Antibody substitutions against a plant pentatricopeptide repeat protein

A phenylalanine on a helix, flanked by lysines, marks this site on a pentatricopeptide repeat-containing protein from flowering plants (Mesangiospermae). The binder is an antibody Fv. All structures and binding effects described here are predicted by computation, not measured in a laboratory.

Target: MERFIEKETGKEDFVYLLDTLCKYGYAKVATEIFNQRKFKFEPDTEMYTVLISGWCKMNRPEMAEKFFREMVDHGLEPNVVTHNVLLNGICRRSVLLHPGTRFEGIIQKAENLLDEMQKRGIEPDVTSYSIVLHVYSRAHKPDLS

Starting antibody: VH: EVQLVESGGGLVKPGGSLKLSCTASGFTVSERHMSWVRQTPEKRLEWVAFIKSKNGATYYPDTVKGRFTISRDNAENTLYLQMSSLKSEDTAIYYCARVLLSNFAYWGLGTTLTVSS VL: DIQMTQSPSSLSASLGGRVTITCKASQDVDDYLAWYQHKPGKGPRLLIHYAKYLLPGIPSRFSGSGSGRDYSFSISNLEPEDVATYYCLQYGGGSSFGAGTKLELK

Modelled complex:
Amino acid sequence: MERFIEKETGKEDFVYLLDTLCKYGYAKVATEIFNQRKFKFEPDTEMYTVLISGWCKMNRPEMAEKFFREMVDHGLEPNVVTHNVLLNGICRRSVLLHPGTRFEGIIQKAENLLDEMQKRGIEPDVTSYSIVLHVYSRAHKPDLS
Amino acid sequence: EVQLVESGGGLVKPGGSLKLSCTASGFTVSERHMSWVRQTPEKRLEWVAFIKSKNGATYYPDTVKGRFTISRDNAENTLYLQMSSLKSEDTAIYYCARVLLSNFAYWGLGTTLTVSS
Amino acid sequence: DIQMTQSPSSLSASLGGRVTITCKASQDVDDYLAWYQHKPGKGPRLLIHYAKYLLPGIPSRFSGSGSGRDYSFSISNLEPEDVATYYCLQYGGGSSFGAGTKLELK
């Protein structure tokens, strides 16, 4: 792993490594490597989206939110894919909670993310609305769909 | 190679004004987040101005807000710090810095401002 | 504003030795903590970011650790070129430097 990174200097190959690690459930390892190399391979939206997706797949959306905020604070612009990955990660966490205890918090986070998306000039697409609609359906609030 | 060269420091009386320059090479100033950071005689480091790469939004700490203005000139690839209403507390070495990932990743050698009667 | 308390303000150590500097933040900075080296006549140098990750080209005898509000920076196998002032920087909410630690050799 470390030897490969030291000899492989192309940005596209680095993104491929991060994505592969995240797909195999190694988002923690991907994050370590990303942090070790992010001043050499200046991060772009794709790298952050890969990490955000990886942490969501590990059911750690709080880490995904952390990287989303980091990318915004660094002046990178999330795209519709980045937003949908984070939105899906947050809404998927609702499956692991008792229905009446956390749905209002999850609904509020989802609405805040949609609002942020629009404020940035990124139009939510069918995927965006489908994710949020699924949360509303599980909260038994179909009039919000 | 990234290089940052500050100039324009000197001796100024309290209440005076001075404009610092930072000429960049190896990158385009308007495409990067840029900052001014100073080191006081007590060896403290203090961030004093920040300009965002894309929209050019500027930020200042309360200690200098209203007195300092960061700006840039794309034709000259130069960052500026316009300082007014100078106080003895503004005496410092002023560094131009390129910001990467919210850190001051590249620095110049500094230019010295002394505010003294 | 997040205040950084850096300790000690100065220290003296022998060649080949080890030193540790600490920074405590007034609130959780979520590992957004960096360490800088500053020598007179030069600009500061970023050594460590995100609490523990070395910048390219920084020797592995420099290290960082910690989390939340409490962070540490260490230099092992001290060399003459390590004589400098060291600063922490939090960037988890705004930006604020620690007061600095002057390192001298005996």
């Amino acid at each position: 792993m470390e030897r490969f990174i030291e000899k492989e200097t192309g940005k596209e190959d680095f993104v491929y490594l991060l994505d592969t690690l995240c797909k195999y459930g190694y988002a923690k390892v991907a994050t370590e490597i990303f942090n070790q190399r992010k001043f050499k391979f200046e991060p772009d939206t794709e790298m952050y989206t890969v990490l955000i997706s990886g942490w969501c797949k590990m059911n750690r959306p709080e880490m995904a939110e952390k990287f989303f905020r980091e990318m915004v604070d660094h002046g990178l612009e999330p795209n519709v894919v980045t937003h949908n990955v984070l939105l899906n990660g947050i809404c998927r966490r609702s499956v692991l909670l008792h229905p009446g205890t956390r749905f209002e918090g999850i609904i509020q986070k989802a609405e805040n993310l949609l609002d942020e998306m629009q404020k940035r000039g990124i139009e939510p697409d069918v995927t965006s609305y489908s994710i949020v609609l699924h949360v509303y359906s599980r909260a038994h609030k179909p009039d919000l769909s | 190679e990234v290089q940052l060269v500050e100039s324009g420091g000197g001796l100024v009386k309290p209440g005076g004004s001075l404009k610092l320059s930072c000429t960049a090479s190896g990158f385009t100033v308007s495409e990067r987040h840029m900052s001014w950071v100073r080191q006081t005689p007590e060896k403290r480091l203090e961030w004093v101005a920040f300009i965002k790469s894309k929209n050019g939004a500027t930020y200042y700490p309360d200690t200098v807000k209203g007195r300092f203005t960061i700006s840039r000139d794309n034709a000259e690839n130069t960052l500026y710090l316009q300082m007014s209403s100078l106080k003895s507390e503004d005496t410092a070495i002023y560094y131009c810095a390129r910001v990467l990932l919210s850190n001051f990743a590249y620095w110049g050698l500094g230019t010295t401002l002394t505010v003294s009667s | 504003d997040i205040q950084m308390t850096q300790s000690p303000s100065s220290l003296s150590a022998s060649l080949g030795g080890r030193v540790t500097i600490t920074c405590k933040a007034s609130q959780d900075v979520d590992d957004y903590l960096a360490w800088y080296q500053h020598k007179p006549g030069k600009g500061p140098r970023l050594l460590i970011h995100y609490a523990k990750y070395l910048l390219p080209g920084i020797p592995s005898r420099f290290s960082g650790s910690g989390s939340g509000r409490d962070y540490s920076f260490s230099i092992s196998n001290l060399e003459p070129e390590d004589v400098a002032t060291y600063y922490c920087l939090q960037y988890g909410g705004g930006s604020s430097f620690g007061a600095g630690t002057k390192l001298e050799l005996k």

HC and LC mark the antibody's heavy and light chains, each numbered sequentially; residues without either label belong to the target. At the start, Phe39 lies among HC Leu100, HC Leu101, LC Leu46, LC His49 and LC Leu55. HC Arg32 and HC Arg98 form salt bridges with Glu42 in the adjoining loop, while HC His33 and HC Ser102 hydrogen-bond to His74. Each design is built from and compared with the reference, the best design so far.

1. What follows from HC Lys52→Arg + LC Tyr50→Arg? Result: The design is predicted to bind more tightly and becomes the reference. In CDR-L2, the tyrosine lay against Asn35 and Lys66, hydrogen-bonding to the latter. The arginine instead forms a salt bridge with Glu70, though it sits near the like-charged Lys66. HC Arg52 grazes Gly75, where the lysine had no steady contact. The new charge pair may outweigh losses elsewhere, including the LC Lys52 bridge to Glu32, but neither substitution is tested alone.

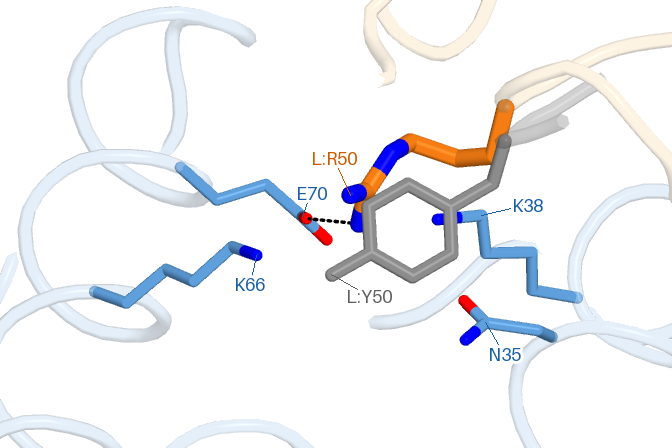
LC Tyr50→Arg near Asn35, Lys66 and Glu70, with the old side chain gray, the new one orange and target residues blue. Dashes in these pictures mark polar contacts in a single prediction; a bond that most other predictions lack is treated as absent in the text.

2. How does LC Arg50→Tyr + LC Tyr53→Asp + LC Tyr91→Trp fare? Result: It is predicted to bind far more weakly, with no reliable placement on the target. In the reference, LC Tyr53 hydrogen-bonds to Glu32 and covers Asn35 and Gln36. Aspartate would remove that ring and bring acid near acid, plausibly a poor fit. The Glu70 bridge is also given up, and a larger ring enters CDR-L3 near His74.

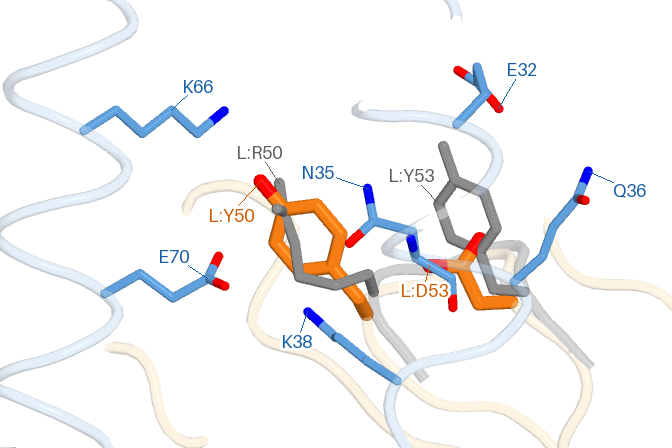
LC Arg50→Tyr and LC Tyr53→Asp, overlaid on the reference pose near Glu32, Asn35, Lys66 and Glu70.

3. What about HC Lys54→Asn + HC Arg98→Ile + LC Asp30→Gly? Result: The set is predicted to be strongly deleterious, and its position on the target is uncertain. HC Arg98 in CDR-H3 paired with Glu42, and LC Asp30 in CDR-L1 with Lys66. Neither replacement carries a charge, which probably matters more than losing the faint contact between HC Lys54 and Glu77.

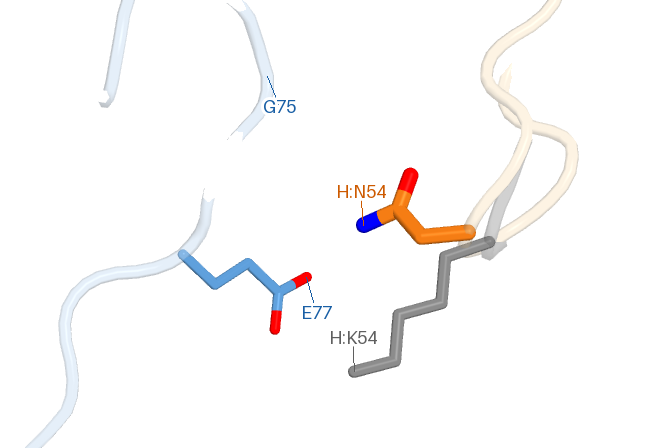
HC Lys54→Asn, overlaid on the reference pose beside Gly75 and Glu77.

4. What is the effect of HC Arg32→Lys + HC Leu101→Tyr + LC Gly93→Lys? Result: Tighter binding is predicted, and this becomes the reference. HC Tyr101 keeps the leucine's contacts with Lys38, Phe39, Pro43 and His74, and adds hydrogen bonds to the backbone of Lys38 and Phe41. A ring tipped with a hydroxyl seems suited to this mix of nonpolar surface and accessible backbone. HC Lys32 preserves the Glu42 bridge, LC position 93 stays off the target, and LC Lys52 regains Glu32.

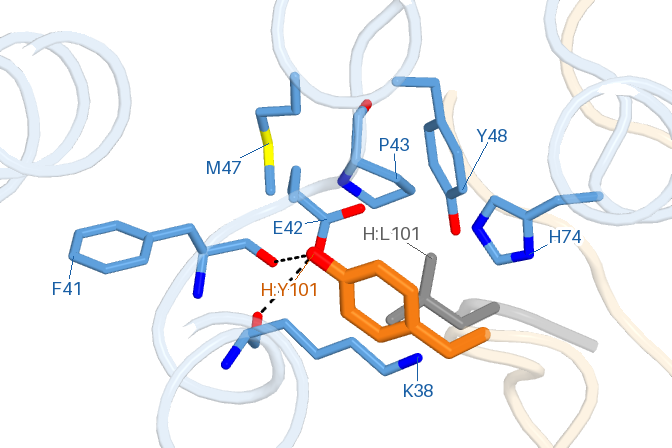
HC Leu101→Tyr among Lys38, Phe41, Pro43 and His74.

5. How does HC Leu100→Thr + LC Asp31→Glu compare? Result: Much weaker binding is predicted. The leucine touched Phe39 and Pro43, whereas the shorter, more polar threonine reaches only Phe39. Despite a new bridge from HC Lys54 to Glu77, HC Arg98 loses Glu42 and HC Tyr101 loses its Lys38 hydrogen bond. LC position 31 has no steady contact either way, so a disturbed CDR-H3 is the likelier cause.

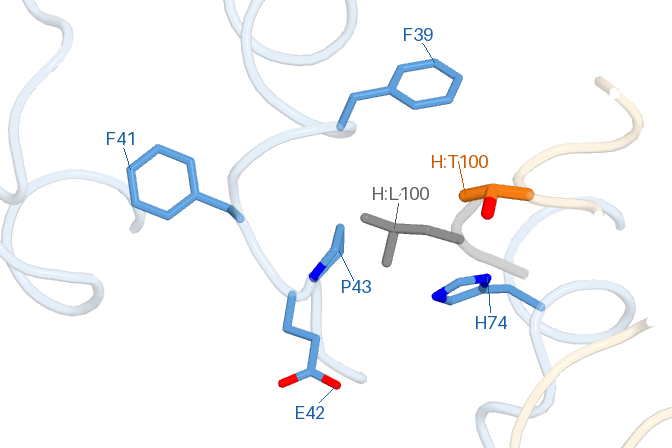
HC Leu100→Thr beside Phe39, Glu42 and Pro43.

6. What does HC Lys32→Tyr + HC Tyr101→Leu do? Result: The pair is predicted to be deleterious. In CDR-H1, tyrosine only brushes Glu42, where lysine made a salt bridge. HC Leu101 keeps the nonpolar contacts but has no hydroxyl for the backbone of Lys38 and Phe41. Either polar loss could contribute.

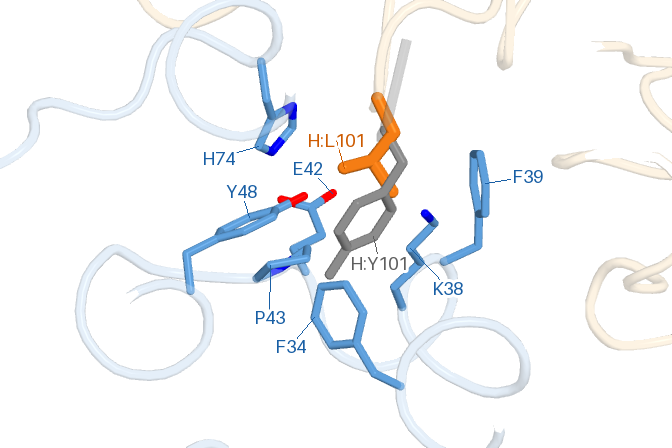
HC Tyr101→Leu among Lys38, Phe39, Pro43 and His74.

7. What comes of HC Ser53→Asn + HC Ala105→Tyr + LC Tyr32→Lys? Result: The combination is predicted to be beneficial and is carried forward as the reference. HC Tyr105 rests against Phe39, which the alanine scarcely reached. HC Asn53 lightly meets His74 and Gly75, where serine had no steady contact. LC Lys32 gives up the tyrosine's hydrogen bond to Glu70 without replacing it. Fuller enclosure of Phe39 is a plausible, though unisolated, source of the gain.

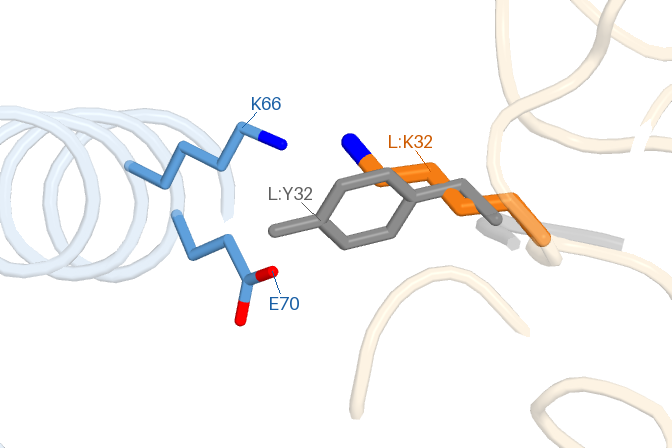
LC Tyr32→Lys near Lys66 and Glu70.

8. Where does HC Arg52→Gln + HC Tyr101→Arg + HC Tyr105→Trp lead? Result: The design is predicted to bind far more weakly and has no dependable bound arrangement. In the reference, HC Arg52 hydrogen-bonds to the Val72 backbone, which glutamine may be too short to reach. Arginine at HC 101 would replace a well-seated ring with a positive charge near Lys38, and tryptophan might crowd Phe39.

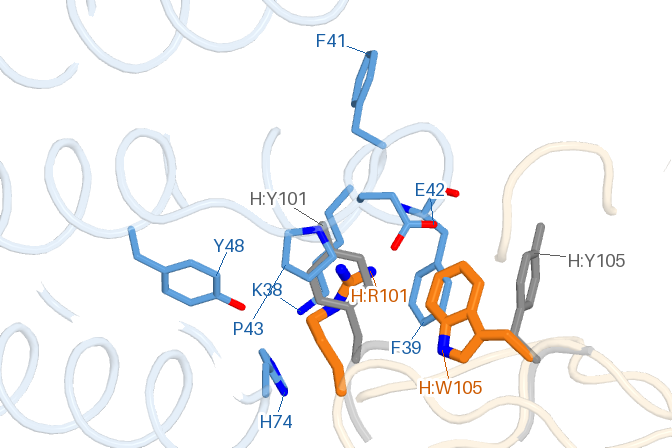
HC Tyr101→Arg and HC Tyr105→Trp, overlaid on the reference pose near Lys38, Phe39 and His74.

9. How does HC Asn103→Tyr + HC Tyr105→Lys + LC His49→Asn perform? Result: It is predicted to be highly deleterious, with no trustworthy model of the complex. All three positions border Phe39, HC Asn103 only marginally. Framework residue LC His49 also lies against Asn35 and hydrogen-bonds to its backbone. Replacing two rings with polar side chains may undo the enclosure of Phe39, and the added tyrosine does not appear to compensate.

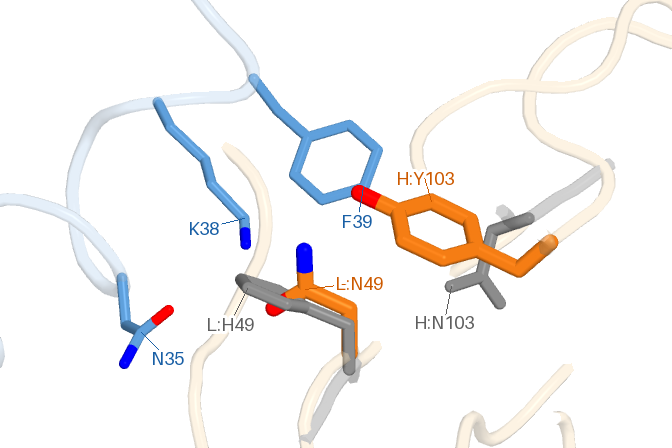
LC His49→Asn and HC Asn103→Tyr, overlaid on the reference pose beside Asn35, Lys38 and Phe39.

10. What happens with LC Arg50→Asn + LC Pro56→Phe? Result: Weaker binding is predicted. LC Arg50, which in this reference only skims Asn35, gives way to a residue with no steady contact. In CDR-L2, the proline sat against Phe39 and Lys40. The phenylalanine meets Arg37 and Lys40 and makes a backbone hydrogen bond with Gln36. Leaving Phe39 may cost more than these new contacts provide.

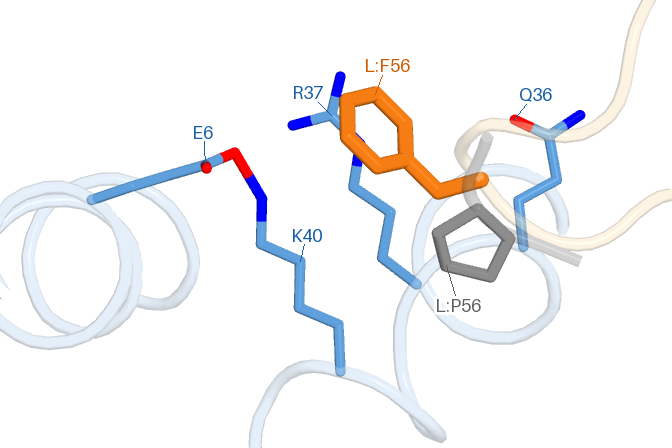
LC Pro56→Phe near Gln36, Arg37 and Lys40, with the earlier antibody overlaid on the new pose.

11. What is the outcome of HC Tyr101→His + HC Ser102→Leu + LC Leu54→Phe? Result: The design is predicted to bind much more weakly. Histidine keeps the tyrosine's packing and Lys38 hydrogen bond, and trades the bond to Phe41 for one to His74. HC Leu102 lies against Asp73 and His74 but cannot make the serine's hydrogen bond. LC position 54 remains at the fringe of Gln36. A greasy side chain beside an acid may be unfavorable, but the contacts do not fully explain so large a drop.

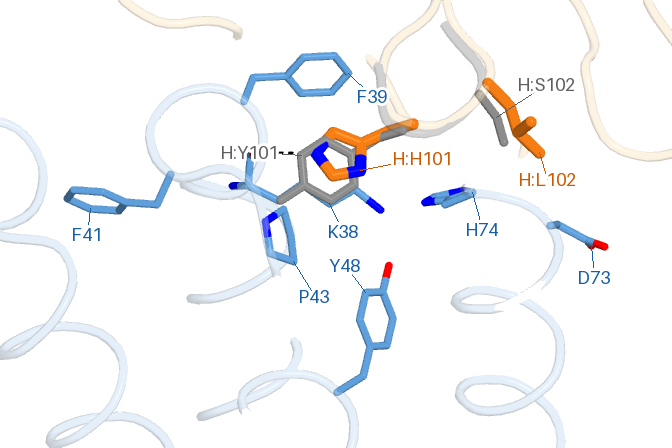
HC Tyr101→His and HC Ser102→Leu near Lys38, Phe41, Asp73 and His74.

12. What does HC Tyr105→Leu + LC Asp30→Val + LC Tyr53→Arg yield? Result: A strongly deleterious effect is predicted, and the antibody cannot be placed reliably. The substitutions remove a ring from Phe39, the acid paired with Lys66, and the ring covering Glu32, Asn35 and Gln36. Arginine could in principle pair with Glu32, yet designs with either charge at LC 53 fare poorly, suggesting that the tyrosine's flat surface matters.

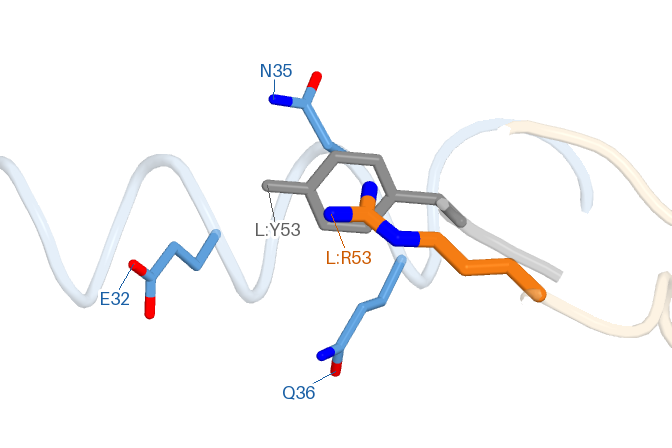
LC Tyr53→Arg near Glu32, Asn35 and Gln36.

13. How do HC Tyr101→Leu + LC Pro56→Phe behave together? Result: Far weaker binding is predicted, with the bound orientation left in doubt. The pair removes the hydroxyl that bonds to Lys38 and Phe41, along with the proline against Phe39 and Lys40. Each substitution appeared in an earlier design predicted to be weaker, and their costs may add up here.

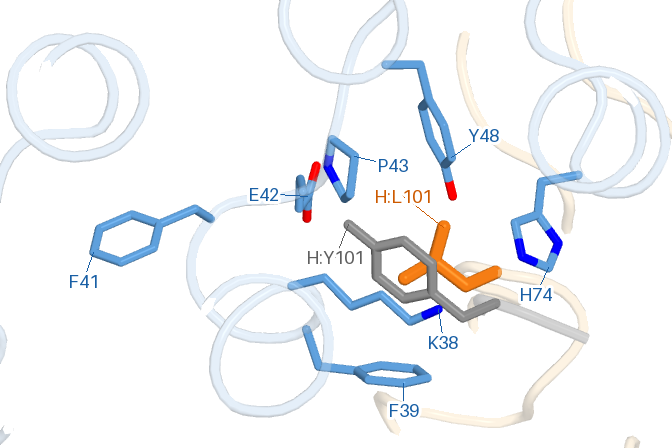
HC Tyr101→Leu near Lys38, Phe39, Phe41 and His74.

14. What follows from HC Leu100→Gln + HC Tyr101→Leu + HC Asn103→Leu? Result: The set is predicted to be strongly deleterious. HC Gln100 still meets Phe39, and HC Leu103 touches it more fully than asparagine did. However, HC Leu101 lacks the tyrosine's backbone hydrogen bonds, HC His33 loses its bond to His74, and HC Arg98 loses Glu42. That bridge also disappears in design 5, hinting that leucine at HC 100 helps position the loop.

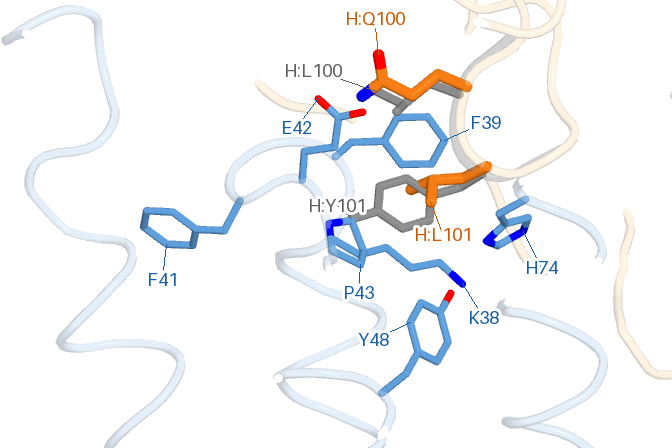
HC Leu100→Gln and HC Tyr101→Leu near Phe39, Glu42, Pro43 and His74.

Design 7, which includes the substitutions of designs 1 and 4, is the best overall. It is predicted to bind far more tightly than the starting antibody, though its modelled interface is only moderately certain.

Final antibody: VH: EVQLVESGGGLVKPGGSLKLSCTASGFTVSEKHMSWVRQTPEKRLEWVAFIRNKNGATYYPDTVKGRFTISRDNAENTLYLQMSSLKSEDTAIYYCARVLYSNFYYWGLGTTLTVSS VL: DIQMTQSPSSLSASLGGRVTITCKASQDVDDKLAWYQHKPGKGPRLLIHRAKYLLPGIPSRFSGSGSGRDYSFSISNLEPEDVATYYCLQYGKGSSFGAGTKLELK

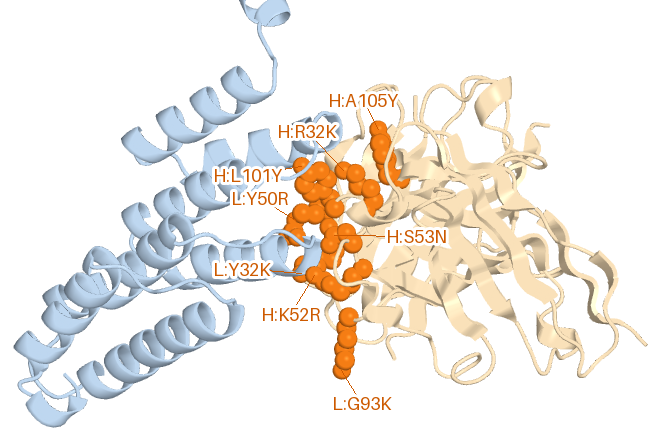
The final complex, with the target pale blue, the antibody pale orange and side chains that differ from the start as orange spheres.

Because substitutions come in groups, preferences at single positions remain inferences. The predictions favor surrounding Phe39 with nonpolar side chains and rings: HC Leu100, HC Tyr105, LC Leu46, LC His49, LC Leu55 and LC Pro56. They favor tyrosine at HC 101, to combine packing with hydrogen bonds to the target backbone, and at LC 53, to cover the helix around Asn35 while bonding to Glu32.

Around this core, the favored pattern is positive charge at HC 32 and HC 98 for Glu42, an acid at LC 30 for Lys66, and hydrogen-bonding groups at HC 33 and HC 102 for His74 and at HC 52 for Val72. The predictions argue against polar replacements at HC 100, charges at LC 53, losing the tyrosine at HC 101, and trading established salt bridges for uncharged side chains.